# A minibinder against a Pseudomonas viridiflava aminotransferase

The surface covered by this 94-residue minibinder was a patch of helices, strands and loops, with hydrophobic side chains in the middle and arginines around the rim. It belonged to a DegT/DnrJ/EryC1/StrS family aminotransferase from Pseudomonas viridiflava. All structures and effects described here came from computation, not from experiment.

Target sequence: ALGLARSRNLAAHRERRLDNRTRLLGLLNNPAFRELPLVRHGETNGYSLLLQSVGHDGRQLVHYQQRHGIESDIGKYDNQPLHQMPILTRYHRDCPNAARLLRSLTTVPLHPSLTDDDLHYMAKVLNDYSPN

Starting binder: MSKMEKLDNKLLDKASELARKNPKVEMNEYIAFLVSTQAGIDEVQEEEGKLPTVEQLREIIQEVKDELAKTEDQKKGFSELGDYFVEQYEKYFG

The predicted pose of the binder on its target:
């Protein structure tokens, strides 16, 4: 009985995350960034939205998100932060091409507790973003 | 937009395509592959003062595949992305 109840809760949470993704993507309209789908097992996982900054230093978008209370957690996905990959630490040097690619990426949360007001706030903030 | 930035965009688009096509290899795994390959390019640039040749890039890609691929699906996906990387790199820098 508990196992079945937990399974139904997990399915409901996943459905809410996917709904949040669909709704947020439908509200976003800003050429300064673009979506790169996170896909697991033939479907998007729905835990976060992956964005790439277009034509500017992606750290601007990450900082902007932080100023407006929108968490970014690129690099901690799968318990192996992307910026801490062994190949980067092995070289013990500045890696400008690798860093540029990684820094161009950010995430936006899609957790099931987001309300409709949260989604609209996030969309407004992201749509108002303008890189320097 | 620099040539490397344009290359990044094309590679991320391809990675996204591959992740949708075979869900056993996730997008973050392709990102790790691409970042690791770019770090290899960084190493050649630091050591030699110029971008790697296409031949050197193939060697870098092989080393990254050997290090990161754990499954047959990953080997296939990284090979496809690596071939595309070489193709686009040659167009921009060859």
């Amino acid at each position: 009985a508990l196992g079945l109840a937990r399974s139904r809760n997990l399915a409901a949470h996943r459905e809410r995350r996917l709904d949040n993704r669909t709704r947020l993507l439908g509200l976003l309209n800003n050429p300064a960034f673009r979506e790169l789908p996170l896909v697991r097992h033939g479907e998007t996982n729905g835990y976060s939205l992956l964005l790439q900054s277009v034509g500017h230093d992606g750290r601007q978008l990450v900082h902007y998100q932080q100023r407006h209370g929108i968490e970014s957690d690129i690099g901690k996905y799968d318990n192996q932060p992307l910026h801490q990959m062994p190949i980067l630490t092995r070289y013990h040097r500045d890696c400008p091409n690798a860093a540029r690619l990684l820094r161009s990426l950010t995430t936006v949360p899609l957790h099931p507790s987001l309300t409709d007001d949260d989604l609209h706030y996030m969309a407004k903030v992201l749509n108002d973003y303008s890189p320097n | 937009m620099s040539k490397m930035e344009k290359l990044d965009n094309k590679l991320l688009d391809k990675a996204s395509e591959l992740a949708r096509k075979n869900p056993k290899v996730e997008m973050n795994e392709y990102i790790a592959f691409l970042v690791s390959t770019q770090a290899g390019i960084d190493e050649v640039q630091e050591e030699e003062g110029k971008l790697p040749t296409v031949e050197q890039l193939r060697e870098i890609i092989q080393e990254v595949k050997d290090e990161l691929a754990k499954t047959e699906d990953q080997k296939k996906g990284f090979s496809e992305l690596g071939d595309y990387f070489v193709e686009q790199y040659e167009k921009y820098f060859g």

Binder helix 1 lay against the target's R34, L36, Q52, R100 and L101, while helix 2 ran from the target's L38 across M85, L88 and Y91 to N97. Each candidate was made from the baseline, the best design up to that point, and compared with it.

## Helix 2 and its surroundings

The first candidate combined V35A and D42N, after which the binder was predicted to show a large loss in affinity. It could not be placed reliably on the target. In the baseline, V35 had rested against the target's L88, A98 and L101, while D42 had hydrogen-bonded to the backbone of target residues N97 and A98. A carboxylate suits such a site at the start of a helix, and an amide may be a poor substitute, but the pair could not assign blame.

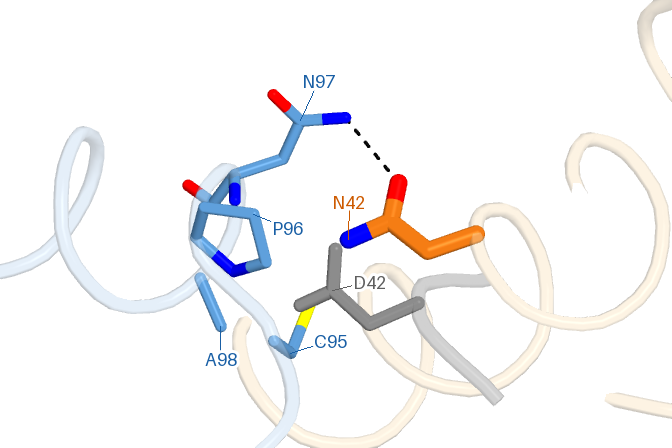
D42N beside target residues C95, P96, N97 and A98, with the old side chain gray, the new one orange and the target blue. Throughout, dashed lines are the polar contacts of just the one model drawn; a bond that most other predictions lack is treated as absent in the text.

With L12F and A39D, affinity was estimated to be lower than the baseline's. F12 kept the leucine's contacts with the target's L36, Q52 and L101 and added L105. D39 left the target's Y91 for I87 and a salt bridge with R93, and binder E43 also lost Y91. The new contacts apparently did not compensate for what was disturbed.

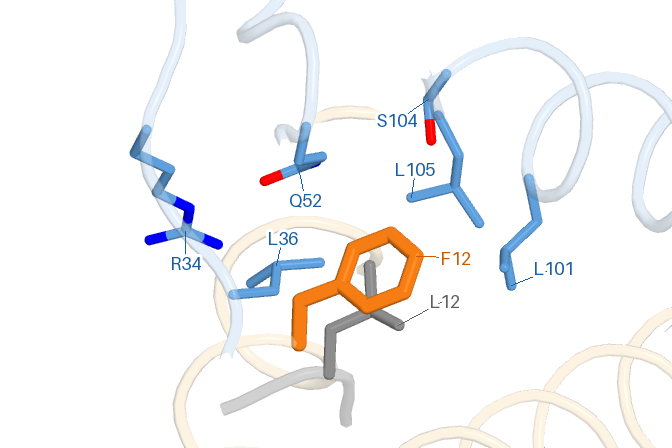
L12F among target residues R34, L36, Q52, L101, S104 and L105.

For L12F with E47R, the predicted bottom line was essentially unaffected binding. F12 again reached the target's L105, while position 47 went from grazing the target's R93 to having no lasting partner. The phenylalanine thus looked tolerable, which pointed to A39D as the likelier problem in the previous candidate.

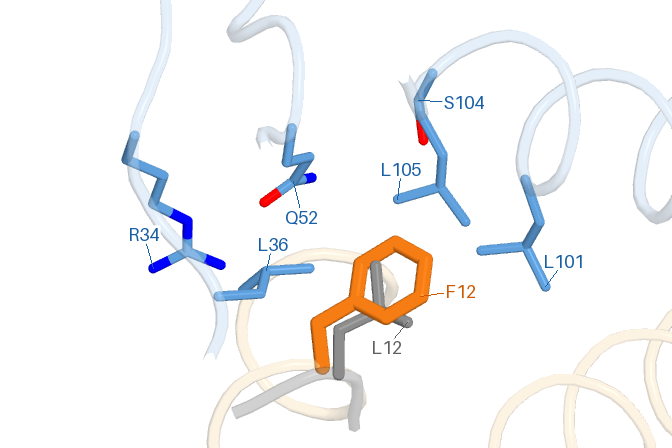
L12F, from the candidate also carrying E47R, near target residues L36, Q52, L101 and L105.

A39E on its own seemed, in the model, to diminish affinity. The glutamate gave up the alanine's contact with the target's Y91 and met C95 instead. Both acids had now lost Y91, suggesting that this partly hydrophobic spot preferred a small, uncharged side chain.

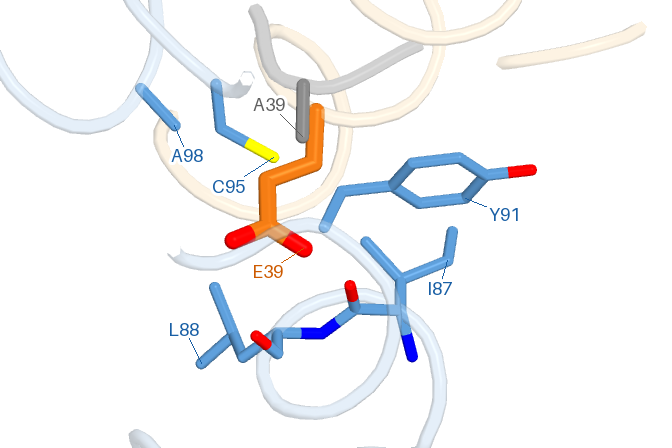
A39E among target residues I87, L88, Y91, C95 and A98.

After Y92L, the binder was expected to remain on a par with the baseline. This position in helix 4 made no persistent contact with the target as either residue.

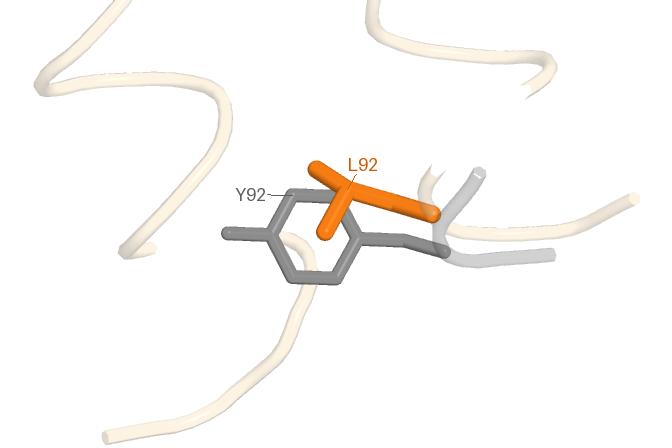
Y92L, with no target residue close enough to be drawn.

The A32S variant's affinity was also estimated to be close to the baseline's. Serine sat against the target's M85 as alanine had, so there appeared to be room for a hydroxyl. The mutation was not kept at this stage.

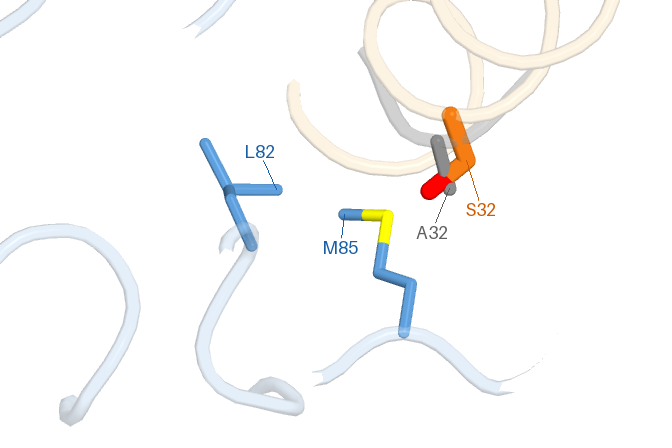
A32S beside target residues L82 and M85.

For A39R with D42Y, the prediction came down to far poorer binding. No dependable complex emerged, so there were no new contacts to inspect. A long cation had replaced the alanine against the target's Y91, and a bulky ring had replaced the aspartate at the target's N97 and A98. Either could have been responsible.

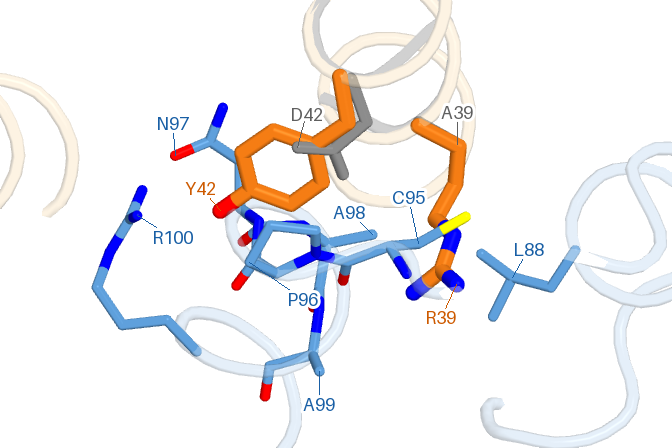
D42Y and A39R, laid onto the earlier design's pose, near target residues L88 and C95 through R100.

## Helix 1, the adjoining loop and the patch around target L101

D8Y with S16A seemed to cut predicted affinity sharply. Again, the binder's placement was uncertain. D8 had formed a salt bridge with the target's R100 and touched L101, whereas S16 had only brushed the target's P37. That made the tyrosine the more natural suspect, although it was never tried alone.

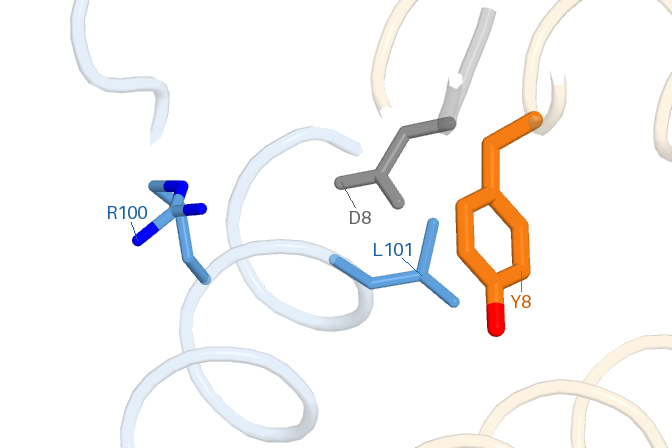
D8Y beside target residues R100 and L101.

After V35A alone, the binder was predicted to match the baseline. The alanine lost the valine's contacts with the target's L88, A98 and L101 but touched L102. Since shrinking this side chain was tolerated, the first candidate's loss probably arose from D42N or from the combination.

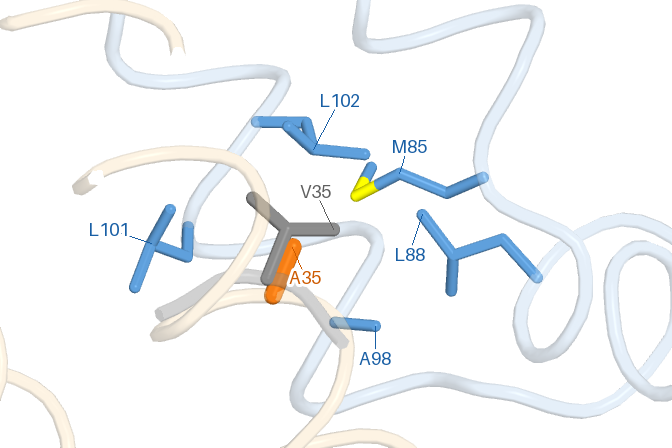
V35A among target residues M85, L88, A98, L101 and L102.

The affinity of P23T was estimated to be near that of the baseline. This loop residue traded the target's H41 for its neighbor G42. Binder S16 settled against the target's P37 while binder M27 lost the target's L38, a reshuffling of the edge with no evident net effect.

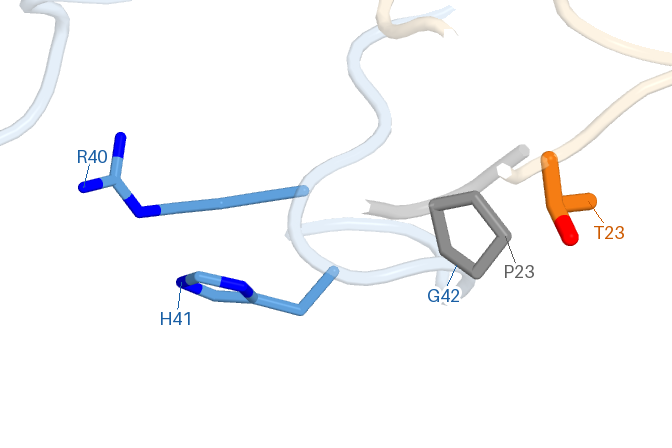
P23T beside target residues R40, H41 and G42.

On Q38F, the computed verdict was little change in binding. The ring retained the target's N97 and A98 and reached L101, as did binder L34, but binder E43 lost the target's Y91. Additional hydrophobic contact here was not by itself enough for a gain.

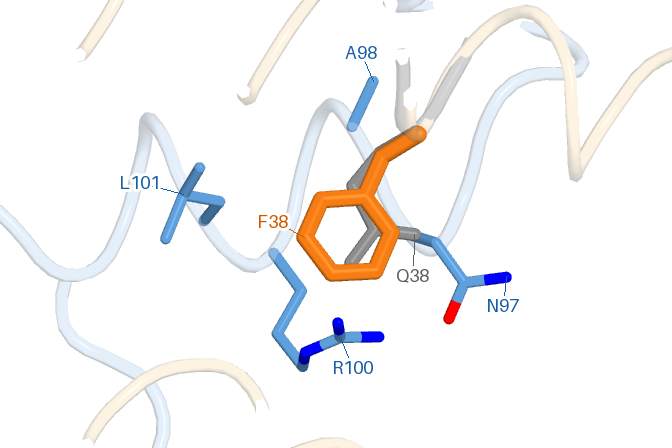
Q38F near target residues N97, A98, R100 and L101.

D8N appeared to leave modelled affinity intact. The asparagine stayed against the target's L101 but gave up the salt bridge with R100. That charge pair therefore looked dispensable, and the earlier loss with D8Y and S16A more plausibly reflected the ring's bulk or the change at position 16.

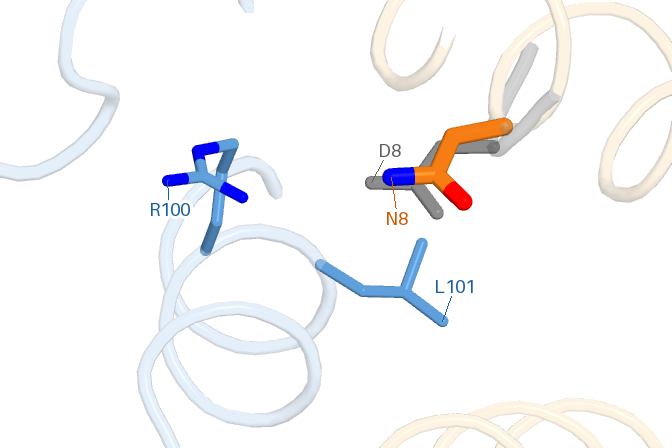
D8N beside target residues R100 and L101.

After N9T, the binder was predicted to gain affinity, and this candidate became the new baseline. Threonine kept the hydrogen bond to the target's Q52 and dropped the backbone hydrogen bond with R34. The shorter, branched side chain may have fitted better against these strands, but the contacts did not explain the gain.

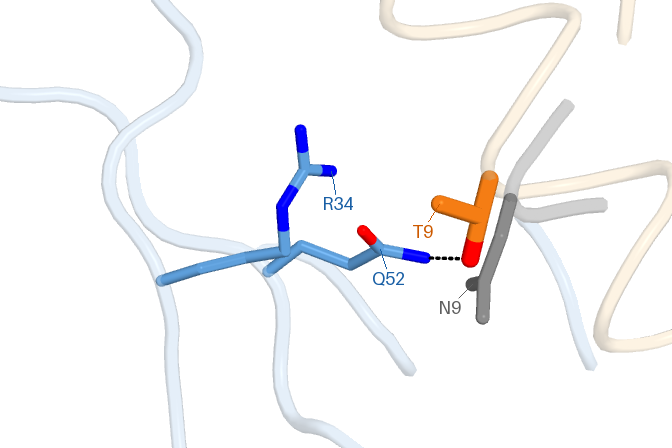
N9T beside target residues R34 and Q52.

## Helix 3 and the flanks of helix 2

With E67R added to the N9T baseline, affinity was estimated to stay about the same. E67, in helix 3, had paired with the target's R90 in the starting design but had no stable partner in this baseline. The arginine brought a like charge close to R90 without apparent cost, perhaps because solvent screened the repulsion at the rim.

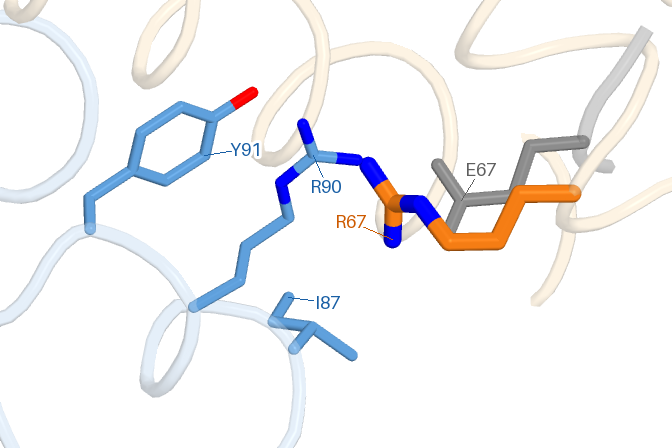
E67R near target residues I87, R90 and Y91.

For V35W, the computed result was much poorer binding. The tryptophan kept the target's A98 but exchanged L88 and L101 for Q80 and L82. Binder A32 lost the target's M85, and binder V64 and L68 came against the target's I87 and M85, respectively. Given that alanine had been tolerated, the indole was probably too large and shifted the binder's seating.

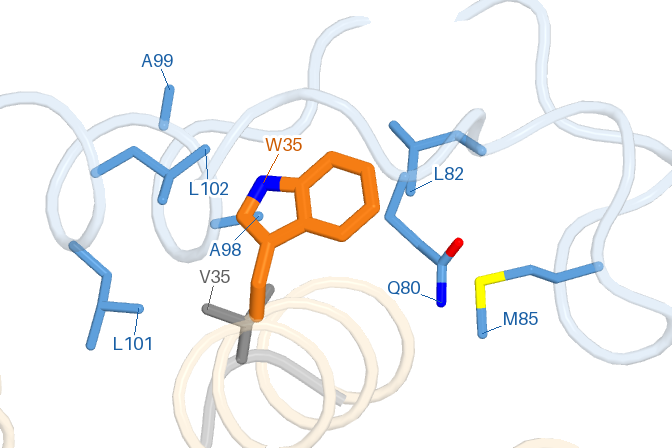
V35W among target residues Q80, L82, M85, A98, A99, L101 and L102.

M1S with E46A seemed to preserve predicted affinity. The methionine had only skimmed the target's V54 and G55, and the serine made no sustained contact. E46 had sat near the like-charged D94 of the target, whereas the alanine touched its R93. Removing that possible repulsion brought no clear benefit in this pair.

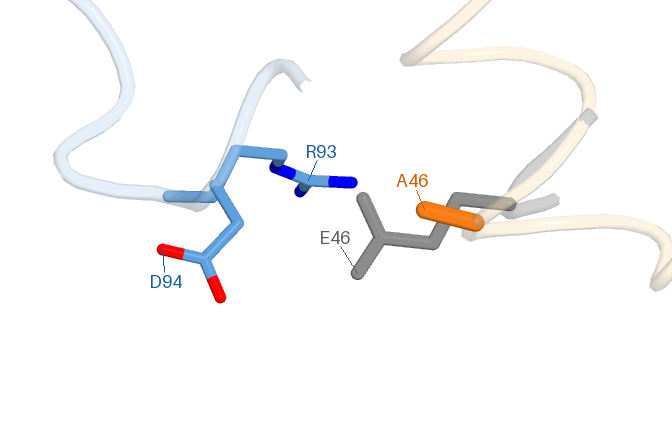
E46A beside target residues R93 and D94.

After A32S and Q38M together, the binder was expected to show a gain in affinity, and both mutations were kept. S32 made only marginal contact with the target's M85. M38 held the target's N97 and A98 and extended to L101, while binder M4 gained a contact with N97. A32S had been neutral on the earlier baseline, so it was tempting to credit the methionine, whose flexible chain might fit where phenylalanine had reached the same residues without benefit. Q38M was never tested alone, however, so the gain belonged to the pair.

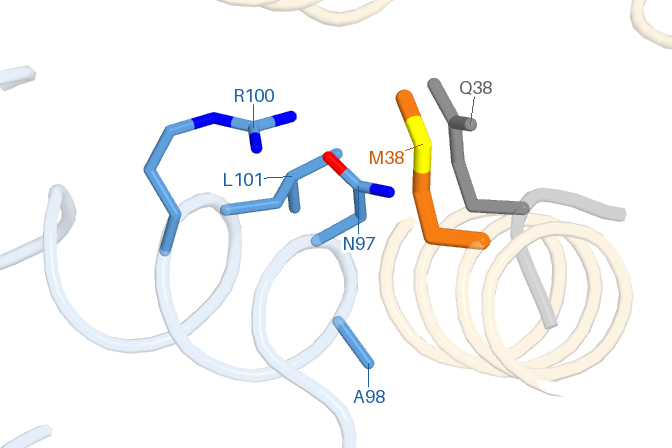
Q38M near target residues N97, A98, R100 and L101.

## The interface as a whole

The best design carried N9T, A32S and Q38M. It was predicted to bind far better than the starting design, with a confidently modelled interface.

Final binder: MSKMEKLDTKLLDKASELARKNPKVEMNEYISFLVSTMAGIDEVQEEEGKLPTVEQLREIIQEVKDELAKTEDQKKGFSELGDYFVEQYEKYFG

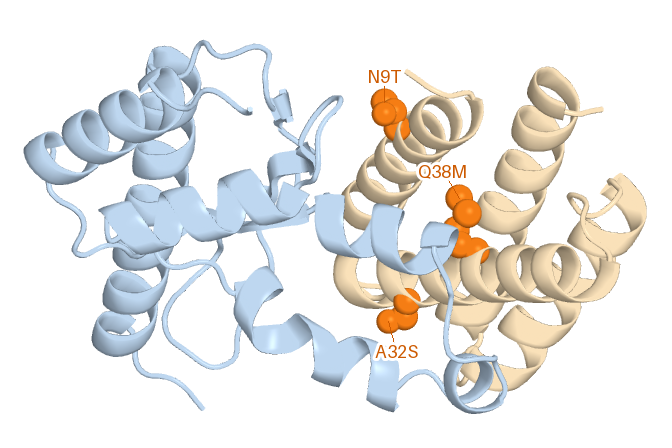
The final complex, with the target pale blue, the binder pale orange and the side chains that differ from the start as orange spheres.

The predictions favored a binder whose helix 2 met the target with modestly sized side chains. That meant valine or alanine at position 35 among the target's hydrophobic residues, alanine at 39 against the target's Y91, and methionine at 38 reaching the target's L101, in company with serine at 32. Aspartate at 42, hydrogen-bonded to the target's N97 and A98, looked worth preserving, although it was only ever changed in pairs. On helix 1, they favored threonine at 9 facing the target's Q52 and accepted leucine or phenylalanine at 12 against the target's L36 and L105.

They argued against tryptophan at 35 and acids at 39 and, less certainly, against arginine at 39, tyrosine at 8 or any replacement of D42. Charges at the rim made little predicted difference, and extra contacts were no guarantee of a gain. What this surface appeared to reward was a close fit without crowding.